The binder, an antibody Fv, covers a patch of BU473, an uncharacterized protein from Buchnera aphidicola subsp. Acyrthosiphon pisum. The patch runs from a helix near the N terminus through a loop into a strand, and takes in neighbouring helical segments. It mixes hydrophobic side chains with lysines and other polar residues.

Target sequence: MTLEKIKKYLISKINIKFIEIYDDSQFHHYSKKGLTHLRIIIISDDFINQTLINRHRIIFSMLSKMIEKKIYSLTLNTYTLNEWKDKKLKKTSNVKCVKKNNIL

Starting design: VH: EVQLVQSGAEVKKPGASVKVSCKASGYNFTDSSLHWVRQAPGQGLEWIGGIFFLLDITVYRRKFQGRVTMTADTSTSTVYMELSSLRSEDTAVYYCARWNDRRAFDVWGQGTLVTVSS VL: DVQVTQSPSSLSASVGDRVTITCRSSQSLKGINGKDSLSWYLHKPGKAPQLLIYEASKRASGVPDRFSGSGSGTDFTLTISSLQPEDFATYYCMQGVELPLTFGQGTKVEIK

A model of the two together, with the target as the first chain:
Amino acid sequence: MTLEKIKKYLISKINIKFIEIYDDSQFHHYSKKGLTHLRIIIISDDFINQTLINRHRIIFSMLSKMIEKKIYSLTLNTYTLNEWKDKKLKKTSNVKCVKKNNIL
Amino acid sequence: EVQLVQSGAEVKKPGASVKVSCKASGYNFTDSSLHWVRQAPGQGLEWIGGIFFLLDITVYRRKFQGRVTMTADTSTSTVYMELSSLRSEDTAVYYCARWNDRRAFDVWGQGTLVTVSS
Amino acid sequence: DVQVTQSPSSLSASVGDRVTITCRSSQSLKGINGKDSLSWYLHKPGKAPQLLIYEASKRASGVPDRFSGSGSGTDFTLTISSLQPEDFATYYCMQGVELPLTFGQGTKVEIK
């Protein structure tokens, strides 16, 4: 499983304006052990009127259906387009739902 | 005025390829994905695939995977769809369409008839 | 994949008639934003398809108010309250909740 496969899957489910996925696993050996630490940034107006917690729950559920290996850390930064434009003026909270052996 | 203008009709033999163009005007070309939909004679509308400019990704319906290629020239605001290994069932009108934030196709090209005959 | 099924496949009606077309999906079309990602299109031979209804019930710009959409979840309806001569065409629903995008089979509306 690759970052591009994750991107395509999310694009198939979410009307995305922008997405970046970072592999924070710091790896020469990450491809042999899989993806363990992901940071995902998504901009989508599908998130309008959705709480940060609900956005995270939905995306986590999507990822759990497609990821075969456990992820130890998942950081999600989700924004509407307006929230992204206002980022310098306001912080958006990150939601991290990761425990060892409970990762997607 | 937002417009999608397609290239003209094509007649092809089985086994050939066809490349249809779709030129966008009147909006920021990369702000929306562009998709291709076809209609064969006597059939309904069928989604072929889409190009997502800012994401630099194309997605194709499985039945077309390996035969279709969608590309863009952002300097001319033009999308191309190339369909190879043509067969008679590929005879159809091919439309490009703009995907909007409300998850619908709000602007359509005029259509391009592709006829595949021996 | 999400399948959508239209009914009827065709119908004959007179000018002034109320026409109803249904669309049923294999799964909920309610997206992340809480809205039903179901759209309706009008298509005439030799013309481009035209968006009539988006988000199940919202009319697209320039669409006459005789066209209305209703329903949610898996069951949707397009209604033409008083059929006009220009309304005979084929109508398609489309789900936009996930790729691949899928259309109903179409409903051909013919004038008697």
């Amino acid at each position: 499983m690759t970052l591009e496969k994750i991107k395509k899957y999310l694009i198939s489910k979410i009307n995305i304006k922008f997405i970046e996925i970072y592999d924070d696993s710091q790896f020469h050996h990450y491809s042999k052990k899989g993806l363990t630490h992901l940071r995902i940034i998504i901009i989508s107006d599908d998130f309008i009127n959705q709480t940060l917690i609900n956005r995270h729950r939905i995306i986590f559920s999507m990822l759990s259906k497609m990821i075969e290996k456990k992820i130890y850390s998942l950081t999600l930064n989700t924004y509407t387009l307006n929230e992204w434009k206002d980022k310098k003026l306001k912080k958006t909270s990150n939601v991290k739902c990761v425990k060892k052996n409970n990762i997607l | 005025e937002v417009q999608l203008v397609q290239s003209g009709a094509e007649v092809k033999k089985p086994g050939a390829s066809v490349k249809v163009s779709c030129k966008a005007s009147g909006y920021n070309f990369t702000d929306s994905s562009l998709h291709w939909v076809r209609q064969a004679p006597g059939q309904g509308l069928e989604w072929i695939g889409g190009i997502f400019f800012l994401l630099d990704i194309t997605v194709y319906r499985r039945k077309f995977q390996g035969r279709v290629t969608m590309t863009a020239d952002t300097s001319t605001s033009t999308v191309y769809m190339e369909l190879s290994s043509l067969r008679s069932e590929d005879t159809a009108v091919y439309y490009c369409a703009r995907w909007n934030d409300r998850r619908a196709f709000d602007v359509w090209g005029q259509g391009t008839l592709v006829t595949v005959s021996s | 994949d999400v399948q959508v099924t239209q009914s009827p496949s065709s119908l004959s009606a007179s000018v002034g008639d109320r026409v109803t077309i249904t669309c049923r999906s294999s799964q909920s079309l309610k997206g992340i934003n809480g809205k039903d990602s179901l759209s309706w299109y009008l298509h005439k031979p030799g013309k481009a398809p035209q968006l009539l209804i988006y988000e199940a019930s919202k009319r697209a710009s320039g669409v006459p108010d005789r066209f209305s959409g209703s329903g949610s979840g898996t069951d949707f309806t397009l209604t033409i309250s008083s059929l006009q001569p220009e309304d005979f065409a084929t109508y398609y629903c489309m789900q936009g909740v996930e790729l691949p995008l899928t259309f109903g089979q179409g409903t051909k509306v013919e004038i008697k």

All structures and effects on binding described here are computed, not measured. Binder residues are marked HC (heavy chain) or LC (light chain), and unmarked residues are the target's. Numbering is sequential along each chain.

The first mutant combines HC T58D and HC R103L. HC T58 grazes K8, while HC R103 hydrogen-bonds to the K13 backbone, lies against N15 and forms a salt bridge with D46. For this variant, predicted affinity declines sharply. No reliable pose emerges, though losing arginine's charge and hydrogen bonds is a plausible cause.

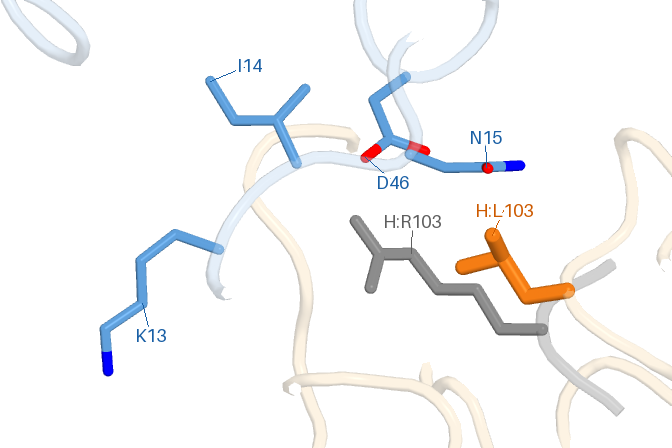
HC R103L beside target K13, I14, N15 and D46, with the old side chain gray, the new one orange and target residues blue. In every panel, a dashed line is a polar contact in that particular model; the text counts only contacts that most of the models share.

Next come HC D101R and LC E98H. HC D101 pairs with K17 and sits near the like-charged D45, and LC E98 pairs with K13. Under these mutations, the modelled interface becomes far weaker. The complex cannot be placed with confidence, perhaps because both lysines lose their acidic partners.

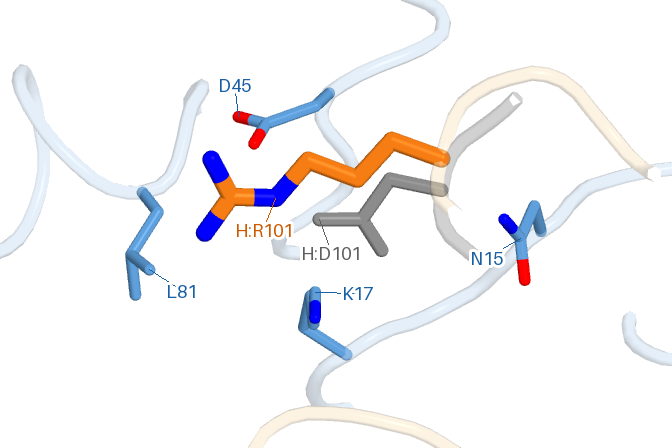
HC D101R beside target N15, K17, D45 and L81.

HC L54N changes a CDR-H2 residue that brushes K17, and HC W99G removes a CDR-H3 tryptophan that hydrogen-bonds to N15. The pair is worth a look because it slightly improves predicted binding, and both mutations carry forward. HC N54 still only brushes K17, and HC G99 makes no lasting contact. HC D101 gains a backbone hydrogen bond to N15 and no longer sits close to D45, which may offset HC R103 losing its links to K13 and D46.

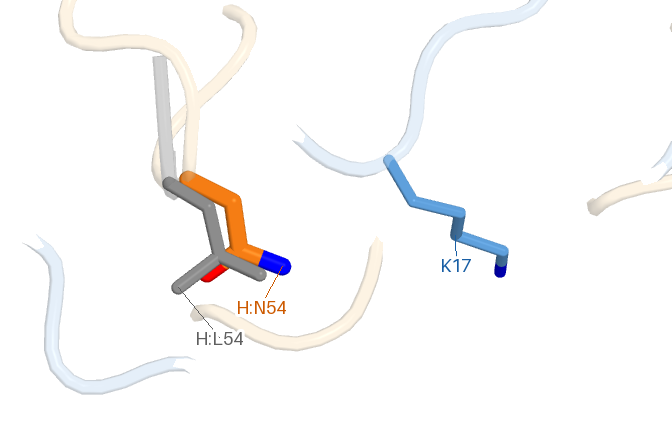
HC L54N beside target K17.

LC I32Y comes with LC L99M. In CDR-L1, LC I32 nestles among I14, D46, Q50, I58 and M62, with a backbone hydrogen bond to Q50. In CDR-L3, LC L99 rests on I11 and S12 and bonds to S12 backbone to backbone. Modelled with the target, this variant seems no different as a binder and is not kept. Tyrosine preserves the isoleucine's contacts and methionine preserves those with S12, suggesting that both sites accept some other large, mostly nonpolar side chains.

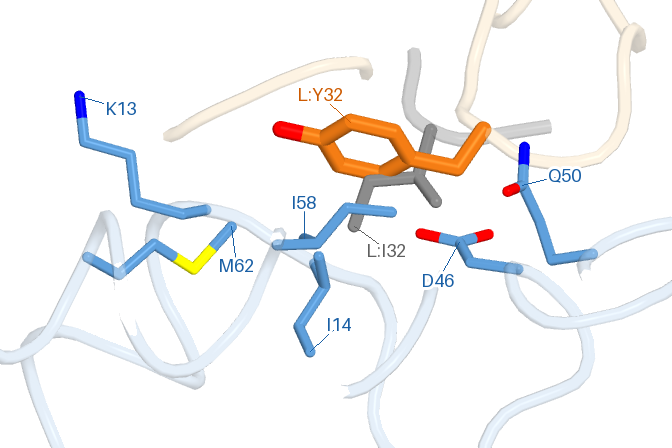
LC I32Y among target K13, I14, D46, Q50, I58 and M62.

LC I32S and LC L99Q replace the same residues, with their contacts around I14 and S12. This mutant is expected to bind far less avidly than the best design so far. It yields no dependable pose, and the likely reason is that polar side chains cannot supply the hydrophobic packing at one or both sites.

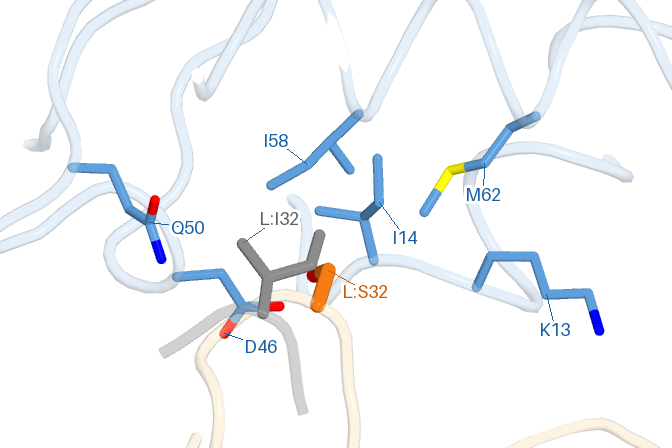
LC I32S among target K13, I14, D46, Q50, I58 and M62.

HC L55F enlarges a CDR-H2 leucine lying against I11, I16 and F18, while LC L99I reshapes the leucine on I11 and S12. Basically, the pair pushes predicted binding steeply downward. With no trustworthy pose, a poor fit of the ring or of the β-branched isoleucine is only a guess.

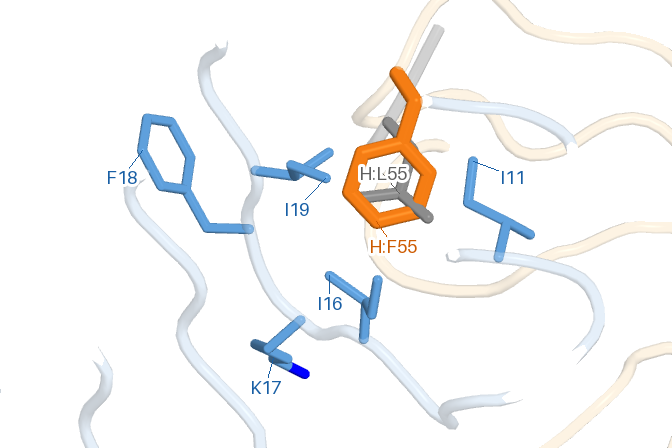
HC L55F beside target I11, I16, K17, F18 and I19.

HC N28T is paired with HC I57A. HC N28 in CDR-H1 has no lasting target contact, whereas HC I57 in CDR-H2 presses on K7, K8 and I11. For this variant, predicted affinity improves, and both mutations are kept. HC T28 stays clear of the target, alanine only skims K7 and I11, and HC L55 gains a backbone hydrogen bond to K7. The smaller side chain may let the loop settle against the helix, though neither mutation is tested alone.

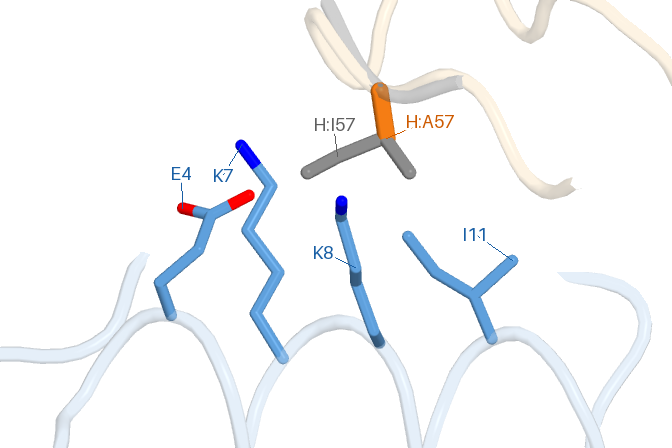
HC I57A beside target E4, K7, K8 and I11.

HC A57I restores isoleucine where alanine skims K7 and I11, and LC L101G removes a CDR-L3 side chain with no stable target contact. Under these mutations, the computed interface becomes neither stronger nor weaker, and they are not adopted. HC I57 meets E4, K8 and I11, and the bond from HC L55 to K7 disappears while others form to the K17 and S12 backbones. These changes may cancel, so alanine does not look essential.

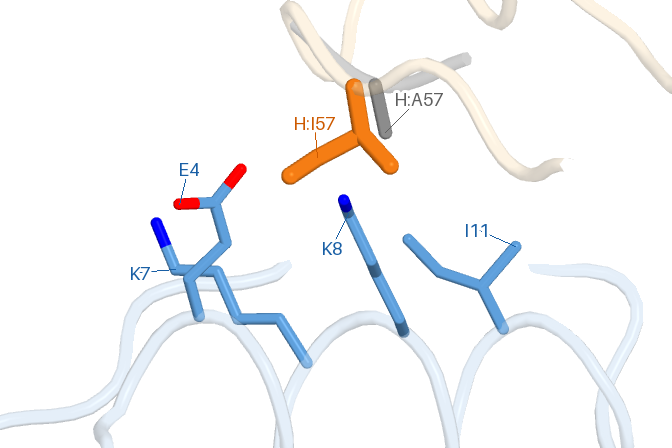
HC A57I beside target E4, K7, K8 and I11.

HC L55F returns, now with LC E98N. The leucine contacts K7, I11, I16 and F18, and the glutamate forms a salt bridge with K13. This pair is worth a look because it greatly impairs predicted binding. Phenylalanine extends the packing to K17 and I19, while asparagine touches K13 without pairing charges. The lost salt bridge may outweigh the added packing, but the ring, present in an earlier large decline, is also suspect.

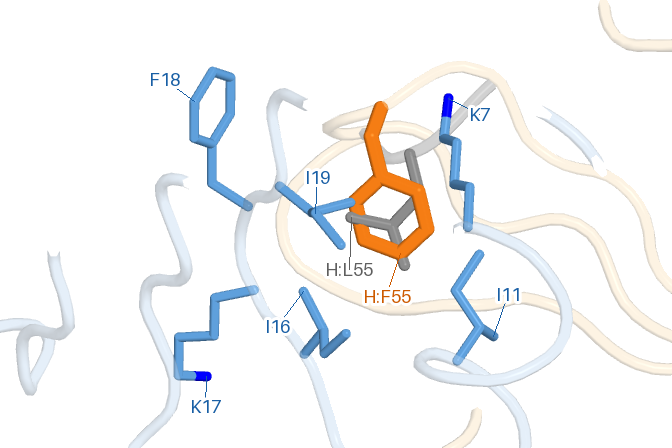
HC L55F beside target K7, I11, I16, K17, F18 and I19.

LC V97Y and LC L99V both alter CDR-L3, where LC V97 grazes S12 and K13 and LC L99 holds I11 and S12. Modelled in the complex, this variant seems a much weaker binder. Tyrosine remains peripheral, and LC V99 loses both the I11 contact and the backbone bond with S12. Since isoleucine here also accompanies a decline and methionine does not, branching next to the backbone may be unfavorable.

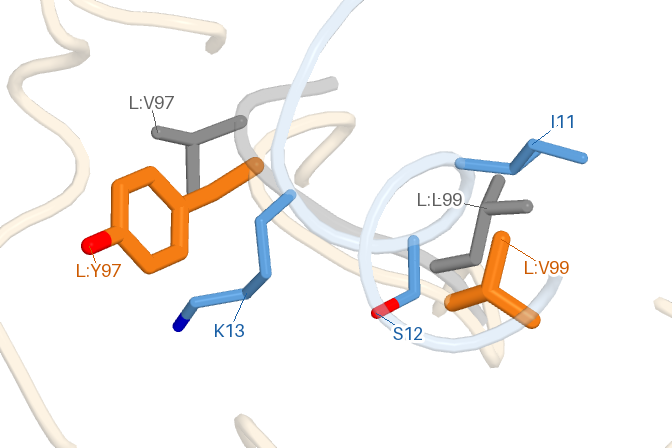
LC L99V and LC V97Y beside target I11, S12 and K13.

HC D56W changes a CDR-H2 residue that just reaches K7, and LC E98R reverses the charge of K13's partner. This mutant is predicted to bind less avidly than the best design so far. Tryptophan hardly engages K7, while arginine puts a positive charge against K13, making repulsion the likelier cause.

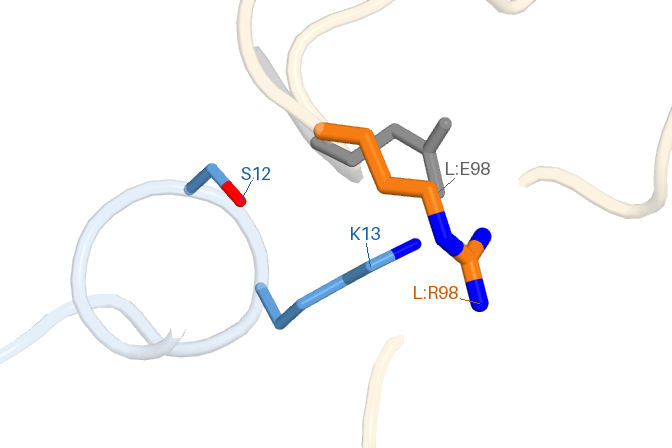
LC E98R beside target S12 and K13.

HC A57F is combined with HC R103L. The alanine lightly touches K7 and I11, and the arginine now hydrogen-bonds to the backbone of I11 and I14. Basically, these mutations push computed binding far downward. There is no reliable pose to inspect, but leucine cannot replace those bonds, and phenylalanine may crowd the helix.

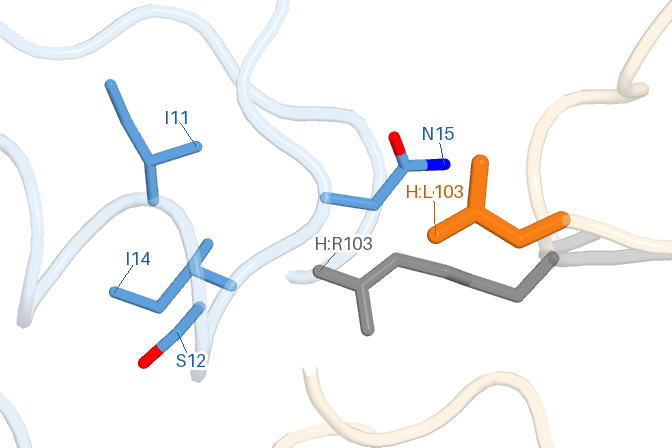
HC R103L beside target I11, S12, I14 and N15.

HC R103S and LC V97S put serine in place of that backbone-binding arginine and of the valine grazing S12 and K13. For this variant, predicted affinity falls a long way. HC S103 only brushes N15, and LC S97 stays peripheral. HC R102 picks up bonds to the I11 and S12 backbone, but HC F52 loses I11 and LC I32 loses I14 and M62. The neighbouring arginine apparently substitutes only at a cost in packing.

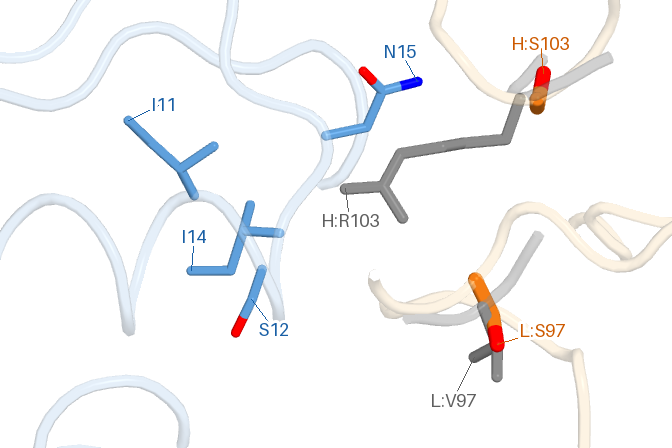
HC R103S and LC V97S beside target I11, S12, I14 and N15.

LC S37R in CDR-L1 and LC K58N in CDR-L2 change residues with no lasting target contact. Under these mutations, the predicted interface becomes stronger, and both carry forward. LC R37 hydrogen-bonds to the K13 backbone and forms a salt bridge with D46, while HC R103 adds bonds to S12 and N15. LC N58 still makes no stable contact, so the new arginine is the likelier contributor, though it is not tested alone.

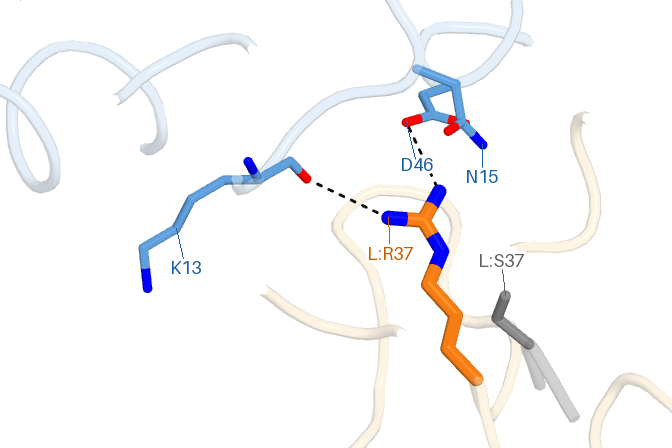
LC S37R beside target K13, N15 and D46.

HC R103Q comes with LC V97W. The arginine bonds to N15 and the backbone of I11, S12 and I14, and the valine skims S12 and K13. The pair is worth a look because it severely impairs predicted binding. Glutamine merely rests on N15, tryptophan gains no contact, and LC I32 loses I14 and F47. A shorter, neutral side chain probably cannot sustain arginine's network.

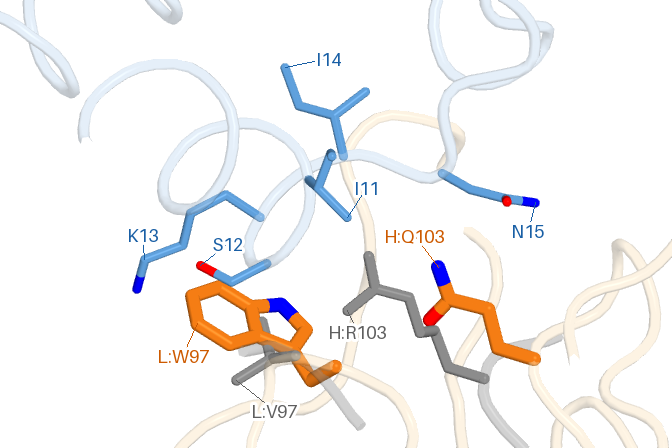
HC R103Q and LC V97W beside target I11, S12, K13, I14 and N15.

The best design overall carries HC N28T, HC L54N, HC I57A, HC W99G, LC S37R and LC K58N. Its interface is modelled with confidence, and it is predicted to bind far better than the start.

Final design: VH: EVQLVQSGAEVKKPGASVKVSCKASGYTFTDSSLHWVRQAPGQGLEWIGGIFFNLDATVYRRKFQGRVTMTADTSTSTVYMELSSLRSEDTAVYYCARGNDRRAFDVWGQGTLVTVSS VL: DVQVTQSPSSLSASVGDRVTITCRSSQSLKGINGKDRLSWYLHKPGKAPQLLIYEASNRASGVPDRFSGSGSGTDFTLTISSLQPEDFATYYCMQGVELPLTFGQGTKVEIK

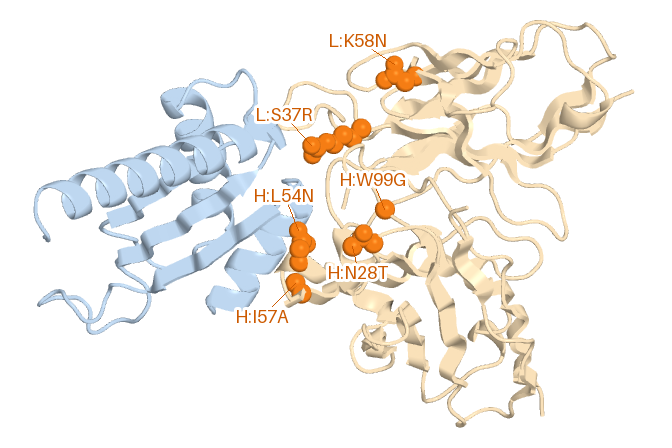
The whole final complex, with the target pale blue, the binder pale orange and side chains that differ from the start as orange spheres.

The predictions favor hydrophobic packing alongside well-placed charges, although paired mutations leave each position's share uncertain. Arginine suits HC 103, where it bonds to the backbone at the end of the target's helix, and LC 37, where it reaches D46. Acidic residues at HC 101 and LC 98 complement K17 and K13. Packing comes from HC F52 and HC L55 around I11, isoleucine or tyrosine at LC 32, and leucine or methionine at LC 99, while alanine suffices at HC 57. The predictions argue against replacing HC R103, removing or reversing the two acidic charges, and using phenylalanine at HC 55, serine at LC 32, or a polar or β-branched residue at LC 99.